# Fitting an antibody to the loops of a PARCEL domain

A surface built from loops that mix charged side chains with aromatic rings poses a double chemical problem. A binder gains by covering nonpolar surface, but every polar group it takes out of water needs a new partner. Our target, a bacterial PARCEL domain-containing protein, offers such a surface, and our binder is an antibody Fv. All structures and binding effects here are computed, and none has been tested by experiment.

Target sequence: MFKGAKTFSQPLNNWNTSNVTNMEYMFYGAKNFNQPIGNWNTSNVTNMEHMFDDAVSFNQDLSKWNTSKVINKHNQNIGFVNPNWKPKHQPQFNK

Starting binder: VH: QVQLVQSGAEVKKPGSSVKVSCKASGGFSDFARLSWVRQAPGQGLEWMGGISFLTGNTNYAQKFQGRVTITADESSAYMELSSLRSEDTAVYYCATAEFRRGGTAFDYWGQGTLVTVSS VL: DIQMTQSPSTLSASVGDRVTITCRASQNILSIFAWYQQKPGKAPNLLIYKADILYTGVPSRFSGSGSGTEFTLTISSLQPDDLATYYCQQQKYGYTFGQGTKVEVK

Here is the predicted structure of the unmutated complex.
Amino acid sequence: MFKGAKTFSQPLNNWNTSNVTNMEYMFYGAKNFNQPIGNWNTSNVTNMEHMFDDAVSFNQDLSKWNTSKVINKHNQNIGFVNPNWKPKHQPQFNK
Amino acid sequence: QVQLVQSGAEVKKPGSSVKVSCKASGGFSDFARLSWVRQAPGQGLEWMGGISFLTGNTNYAQKFQGRVTITADESSAYMELSSLRSEDTAVYYCATAEFRRGGTAFDYWGQGTLVTVSS
Amino acid sequence: DIQMTQSPSTLSASVGDRVTITCRASQNILSIFAWYQQKPGKAPNLLIYKADILYTGVPSRFSGSGSGTEFTLTISSLQPDDLATYYCQQQKYGYTFGQGTKVEVK
């Protein structure tokens, strides 16, 4: 749980996320976070709400994340997402 | 029932600063964010900036960057706008978002504070 | 950065009419979007959040729809009490309000 943390020094790309179901608020307020987490297994995640709120430096390609189990209305990041983070690199929700 | 009570109307000269306060009955512990929104006479709503209560992070609309400062304590929030111009004449609202409703929509609004900038 | 364009800017309708207000975002904002009502001389009130969820106490004649870049507020049967200006708001990239839609009741 990284809610409110502004800086991360440890690599997260090696985390086993295969059993994670809830990523709500995970990088909320993480102003300097920009690690390459595009390889995370998100296939069991049901909630990504607020995951990148105020994560103003995050700019990684998450377009390959599996979002198929994310519940409608739990797929929203709110507030001050990095304006340079192109929509095509954000998690894709085909609804 | 939450009430947001703002400080009273102000008349200011060009070039000065104004500080508007917003106080929540019962404090801000149940809220994710507080924002300041202004409305010039006969015009639409304009977001100025906000503060996250979880992180203390502030964010400002580009138009106001460098002129606006938002601060808060446990029960009061403040917005200071410097280098006032006649175009800054507006009603200034504080607005909050509760965690329980997704934390984004402004579900509570203060009554508004009229700031008039005239020579 | 994000432009929010409402249409129409003004509309006039009779009591009982179905009224539709649209809002277009310049970028995909998913459903991170709200509608507000502002009556003359009053602070805005939240109507709809997350694009289509009705806020507590709002009459069921109000509904919201849409996602991505196009959003709609519908008043199924206009009432005299609905005289107001309506604003859309994106919430994904900071906050941006639309320019407003003034609804007049004939």

The prefixes H: and L: mark the binder's heavy and light chains, and residues without a prefix belong to the target. Numbering runs sequentially along each chain. Each candidate is compared with the parent sequence, the best design so far.

## The heavy chain's second loop and the light-chain loops

The first candidate combines H:N57D, L:S31V and L:Y95I. The starting binder cannot be placed reliably on the target, so we do not know what the old residues touch. The binder with these replacements is predicted to underperform the parent sequence. Its placement is just as uncertain, and no contacts explain the result.

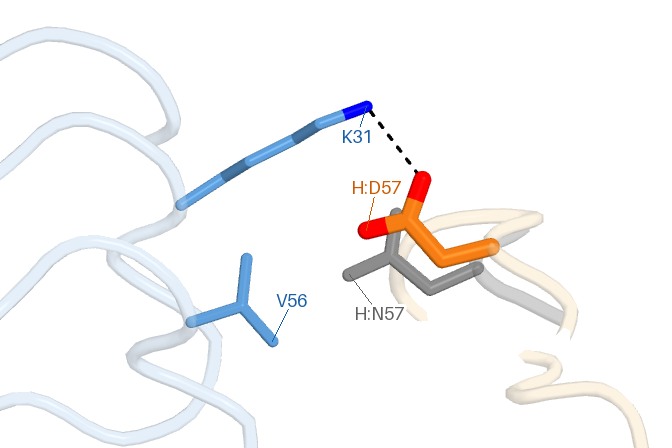
H:N57D near target Lys31 and Val56, with the old binder laid onto the new pose, the old side chain gray, the new one orange and target residues blue. Dashes in these pictures mark polar contacts in a single prediction; the discussion ignores those that don't recur across predictions.

Again without known contacts to start from, consider H:N57M with L:Y93F and L:G94R. Adding these should make binding about the same in the model. No dependable pose emerges, and we keep the starting sequence.

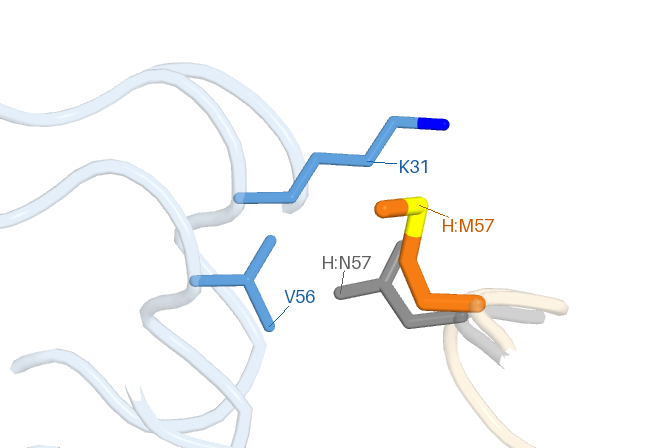
H:N57M near target Lys31 and Val56, with the old binder laid onto the new pose.

Next, H:F31G removes a ring from CDR-H1, and L:I53L moves a side-chain branch in CDR-L2. What the pair does is boost predicted binding, so it enters the parent sequence. A credible pose now appears, with L:Leu53 against His74 and H:Gly31 making no lasting contact. Leucine may fit the histidine ring better, or the phenylalanine may have been an obstacle.

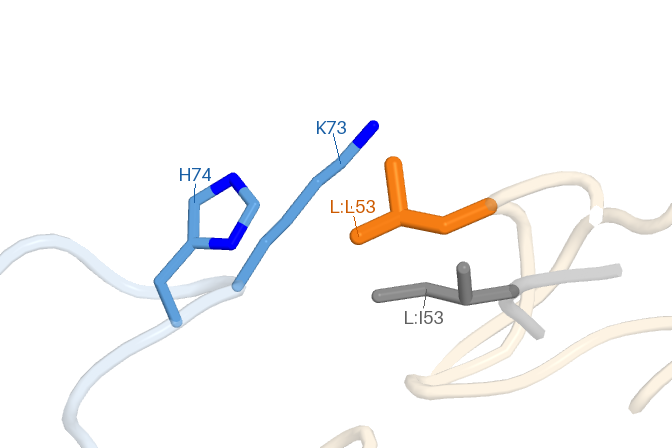
L:I53L beside target Lys73 and His74.

Within CDR-H2, take H:S52N, H:F53I and H:N57I. In the parent, H:Ser52 hydrogen-bonds to Asp54, H:Phe53 has no regular partner, and H:Asn57 rests against Lys31 and Asp54. In summary, the prediction is a large improvement, and all three carry forward.

H:Asn52 bonds to both Tyr28 and Asp54, plausibly because an amide reaches farther than a hydroxyl. H:Ile57 keeps the old neighbors and may better suit the hydrocarbon stem of Lys31, while H:Ile53 stays unengaged. Elsewhere, L:Lys50 and L:Asp52 gain hydrogen bonds to His74, and H:Leu54 leaves Tyr28. The credit belongs to the set.

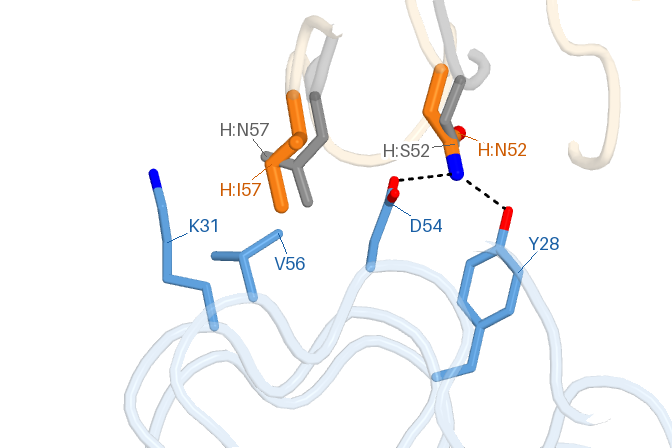
H:N57I and H:S52N among target Tyr28, Lys31, Asp54 and Val56.

## Around the target's rings and paired aspartates

L:L53Y and L:Y93W enlarge a leucine lying against His74 and a tyrosine that only grazes Pro87. This binder is predicted to fall far short of the parent sequence. L:Tyr53 still meets His74, and L:Trp93 reaches Val81 and Pro83. These contacts do not explain the loss, but they show that touching more surface need not help.

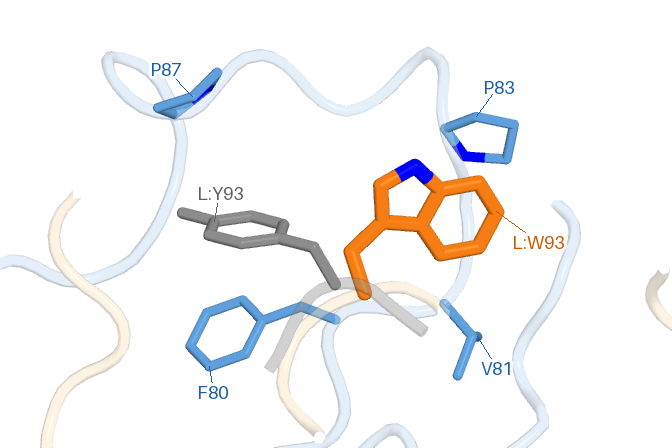
L:Y93W near target Phe80, Val81, Pro83 and Pro87.

Now combine H:R33I, H:F99Y and L:L53Y. H:Arg33 forms salt bridges with Asp53 and Asp54 and leans on Phe80, H:Phe99 meets Tyr25 and His50, and L:Leu53 covers His74. Adding these replacements is expected to make binding much weaker, and the pose becomes unreliable. A likely contributor is that isoleucine cannot balance the aspartates' charge.

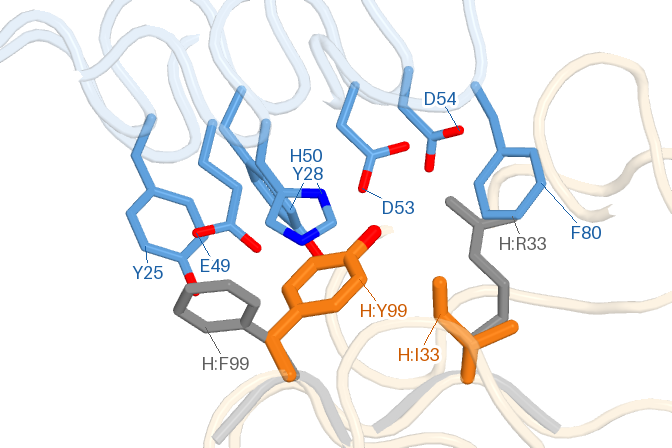
H:F99Y and H:R33I laid onto the parent's pose, with target Tyr25, Tyr28, His50, Asp53, Asp54 and Phe80.

H:I57N restores asparagine beside Lys31 and Asp54. It comes with H:T104H, where threonine touches Phe80, and L:L30V, where leucine spans Gln76 and Phe93. The modeled effect, basically, is to reduce binding.

H:Asn57 hydrogen-bonds to Asp54 and the Gly29 backbone, and H:His104 bonds to Asp53. However, Asp54 loses its links to H:Arg33 and H:Thr55, and the shorter L:Val30 no longer reaches Phe93. New hydrogen bonds largely replace bonds to water, so they may not repay these losses.

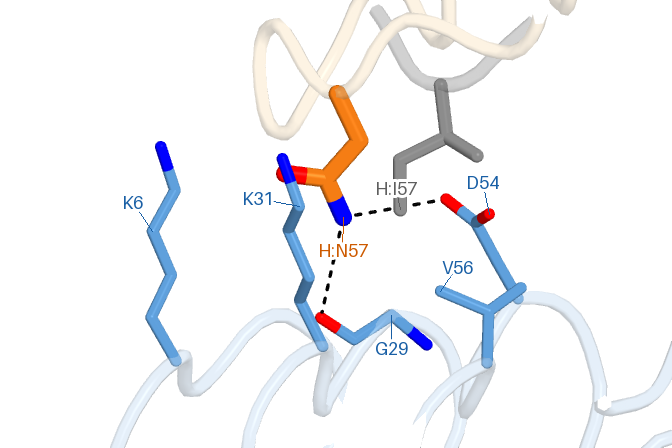
H:I57N with target Gly29, Lys31, Asp54 and Val56.

H:R33G, H:F99H and L:S31A change the arginine at the aspartates, the ring against Tyr25 and His50, and a serine touching Lys73. The computed verdict is a large setback, with no trustworthy pose. Glycine removes the charged side chain and histidine makes the ring more polar, so either could contribute.

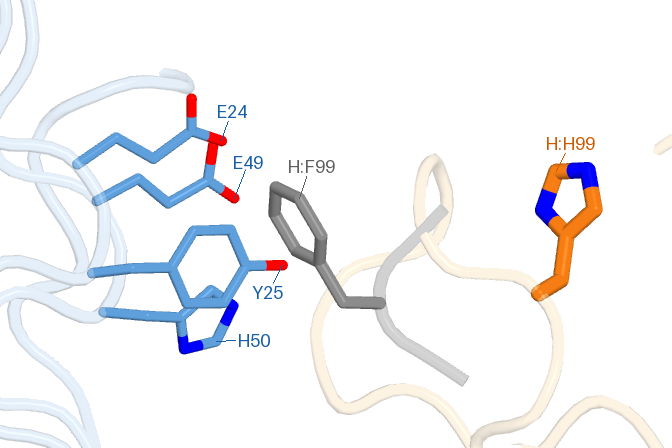
H:F99H laid onto the parent's pose, with target Glu24, Tyr25, Glu49 and His50.

## Target Lys73 and His74, and the heavy-chain contacts

Another candidate pairs L:S31A, beside Lys73, with H:A97S and L:G94L, at positions lacking persistent target contacts. This binder is predicted to outbind the parent sequence and takes its place. L:Ala31 still touches Lys73, while H:Ser97 and L:Leu94 gain no steady partner. The contacts leave the gain unexplained, although an effect on loop shape is possible.

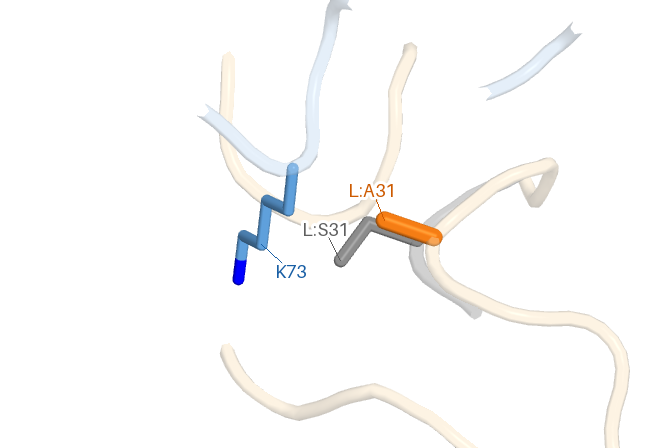
L:S31A beside target Lys73.

Next come H:R33N, H:F99E and L:A51G. In the new parent, H:Arg33 pairs with Asp54, H:Phe99 sits among Tyr25, Tyr28 and His50, and L:Ala51 brushes Lys73. Adding these should make predicted binding far weaker, and the binder can no longer be placed with confidence. Removing a positive charge and introducing a negative one probably suits this acidic neighborhood poorly.

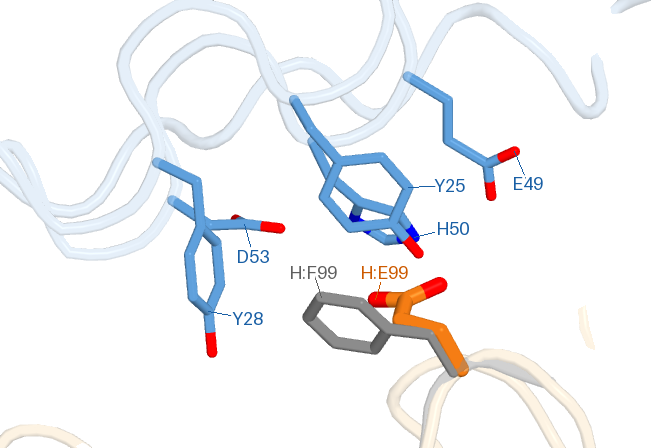
H:F99E laid onto the parent's pose, with target Tyr25, Tyr28, Glu49, His50 and Asp53.

Consider H:N52D, L:K50V and L:L53Y. H:Asn52 bonds to Tyr28 and Asp54. L:Lys50 forms a salt bridge with Glu49 and a backbone hydrogen bond with His74, against which both it and L:Leu53 lie. What this set does is sharply reduce modeled binding, leaving the pose uncertain. H:Asp52 would likely repel Asp54, and valine offers Glu49 no countercharge.

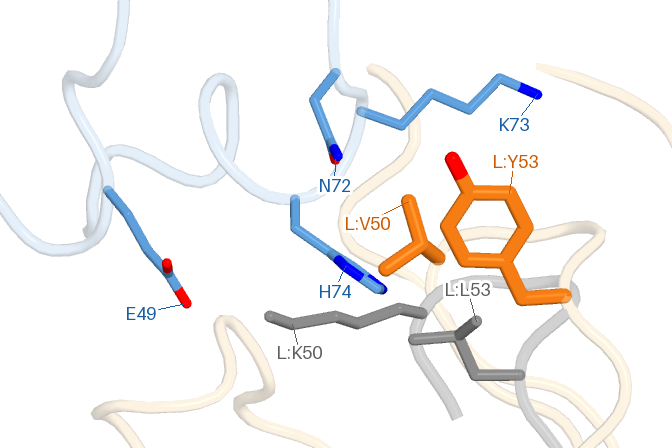
L:K50V and L:L53Y near target Glu49, Asn72, Lys73 and His74.

H:I57H, H:F99Y and L:K50L alter the isoleucine now spanning Lys31, Asp54 and Val56, the phenylalanine in the aromatic cluster, and the lysine paired with Glu49. In sum, this is a predicted setback.

H:His57 bonds to Asp54 but leaves Lys31, and H:Tyr99 bonds to Asp53 but leaves Tyr25. L:Leu50 retains the His74 contacts without the salt bridge. Once more, hydrogen bonds seem a poor exchange for packing and charge pairing.

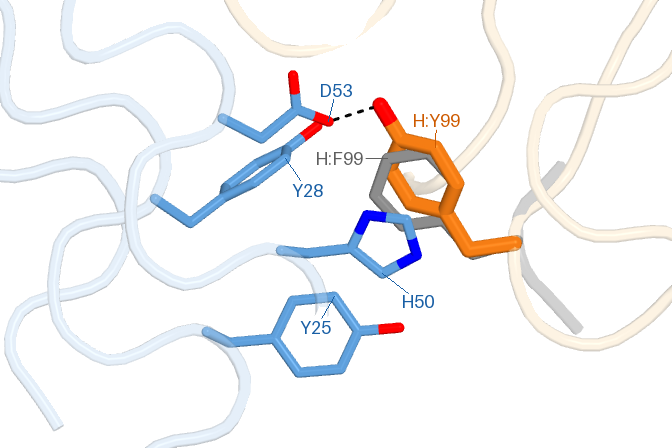
H:F99Y among target Tyr25, Tyr28, His50 and Asp53.

## The light chain's first and second loops

H:N59V replaces an asparagine just within reach of Asp54, and L:L30T replaces the leucine against Phe93. The binder with both is predicted to underperform the parent sequence by a wide margin. Yet H:Val59 finds Phe80, L:Thr30 keeps Phe93, and L:Gln27 and L:Tyr93 pick up Pro87, so the contacts give no clear cause. Both valine and threonine at L:30 are shorter than leucine and branch nearer the backbone, which may matter, but neither is tested alone.

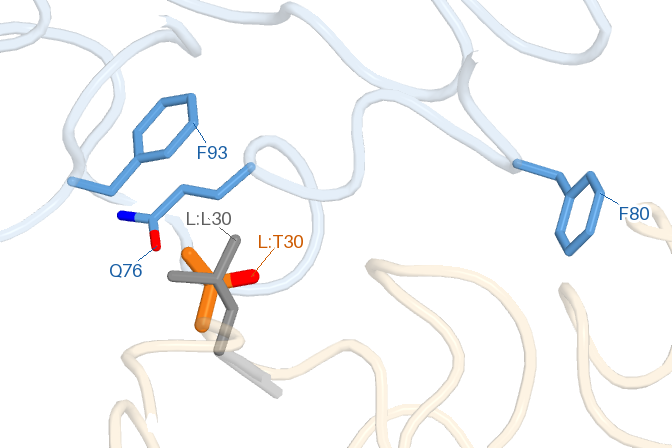
L:L30T near target Gln76, Phe80 and Phe93.

L:A51Y and L:D52Y put adjacent rings into CDR-L2. The alanine scarcely meets Lys73, whereas the aspartate forms a salt bridge with it and hydrogen-bonds to His74. Adding the tyrosines is expected to make binding much weaker.

The pose shifts, with L:Tyr51 only skimming His74 and L:Tyr52 holding no steady contact. L:Leu53 leaves His74, and framework L:Gly66 loses its backbone hydrogen bond to Lys73. Lost charge and extra bulk may together displace the loop.

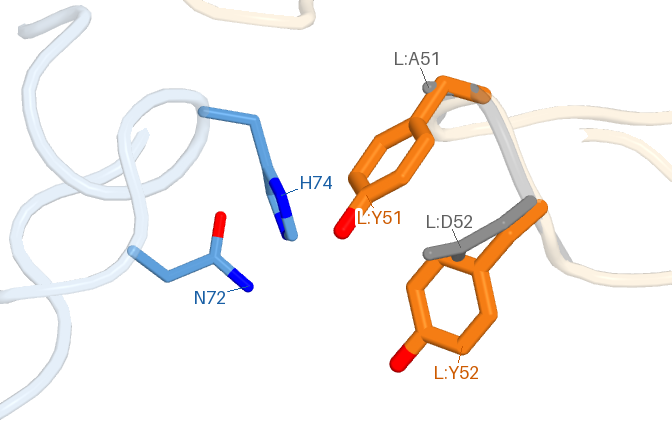
L:D52Y and L:A51Y near target Asn72 and His74, with the old binder laid onto the new pose.

L:D52Y, at the same Lys73 and His74 contacts, also appears with H:T104N and L:L53N. H:Thr104 lightly touches His50 and Asn77, and L:Leu53 rests on His74. The prediction, in short, is a large setback.

H:Asn104 bonds to Asn77, and both L:Tyr52 and L:Asn53 bond to His74. However, Lys73 loses its salt bridge and its contacts with L:Ala31 and L:Gly66, while L:Lys50 loses its backbone bond to His74. Together, the two L:D52Y candidates suggest that the aspartate helps seat this loop.

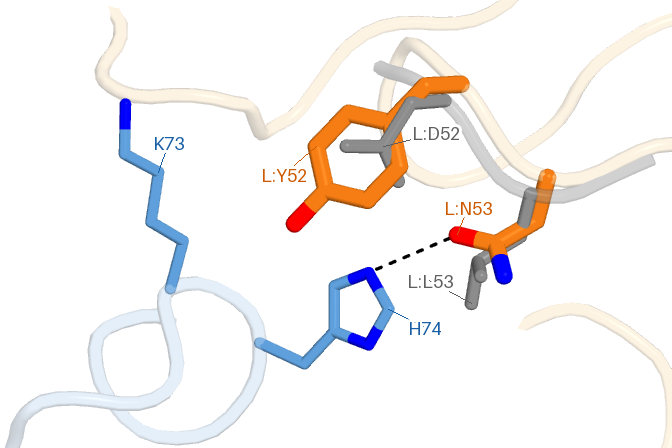
L:D52Y and L:L53N beside target Lys73 and His74.

## The interface as a whole

The best design carries H:F31G, H:S52N, H:F53I, H:N57I, H:A97S, L:S31A, L:I53L and L:G94L. Its interface is confidently modeled, and it is predicted to bind far better than the start.

Final binder: VH: QVQLVQSGAEVKKPGSSVKVSCKASGGFSDGARLSWVRQAPGQGLEWMGGINILTGITNYAQKFQGRVTITADESSAYMELSSLRSEDTAVYYCATSEFRRGGTAFDYWGQGTLVTVSS VL: DIQMTQSPSTLSASVGDRVTITCRASQNILAIFAWYQQKPGKAPNLLIYKADLLYTGVPSRFSGSGSGTEFTLTISSLQPDDLATYYCQQQKYLYTFGQGTKVEVK

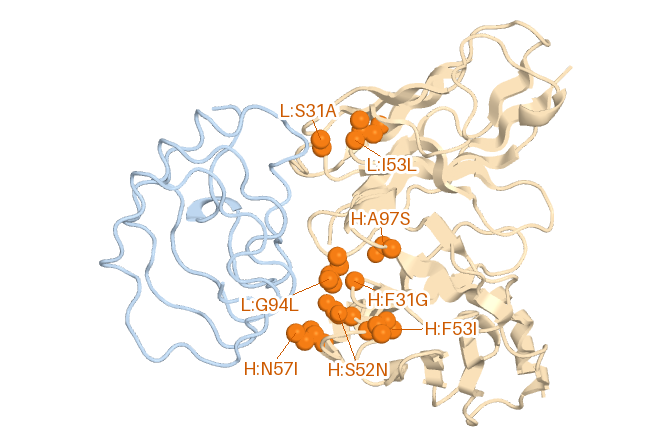
The final complex, with the target pale blue, the binder pale orange and side chains that differ from the start as orange spheres.

Because replacements always come in groups, preferences at single positions are inferences. The predictions favor complementary charges: H:Arg33 at Asp54, L:Lys50 at Glu49 and L:Asp52 at Lys73. They also favor a neutral amide, H:Asn52, between Tyr28 and Asp54.

Around these polar contacts, they favor nonpolar side chains: H:Phe99 among Tyr25, Tyr28 and His50, H:Ile57 across Lys31 and Val56, L:Leu53 on His74 and L:Leu30 on Phe93. Small L:Ala31 and the L:Gly66 backbone meet Lys73, while L:Ile32, never varied, covers Asn77.

They disfavor removing the salt bridges, placing acids near the target's aspartates, crowding CDR-L2 with tyrosines, and giving up nonpolar packing for additional hydrogen bonds.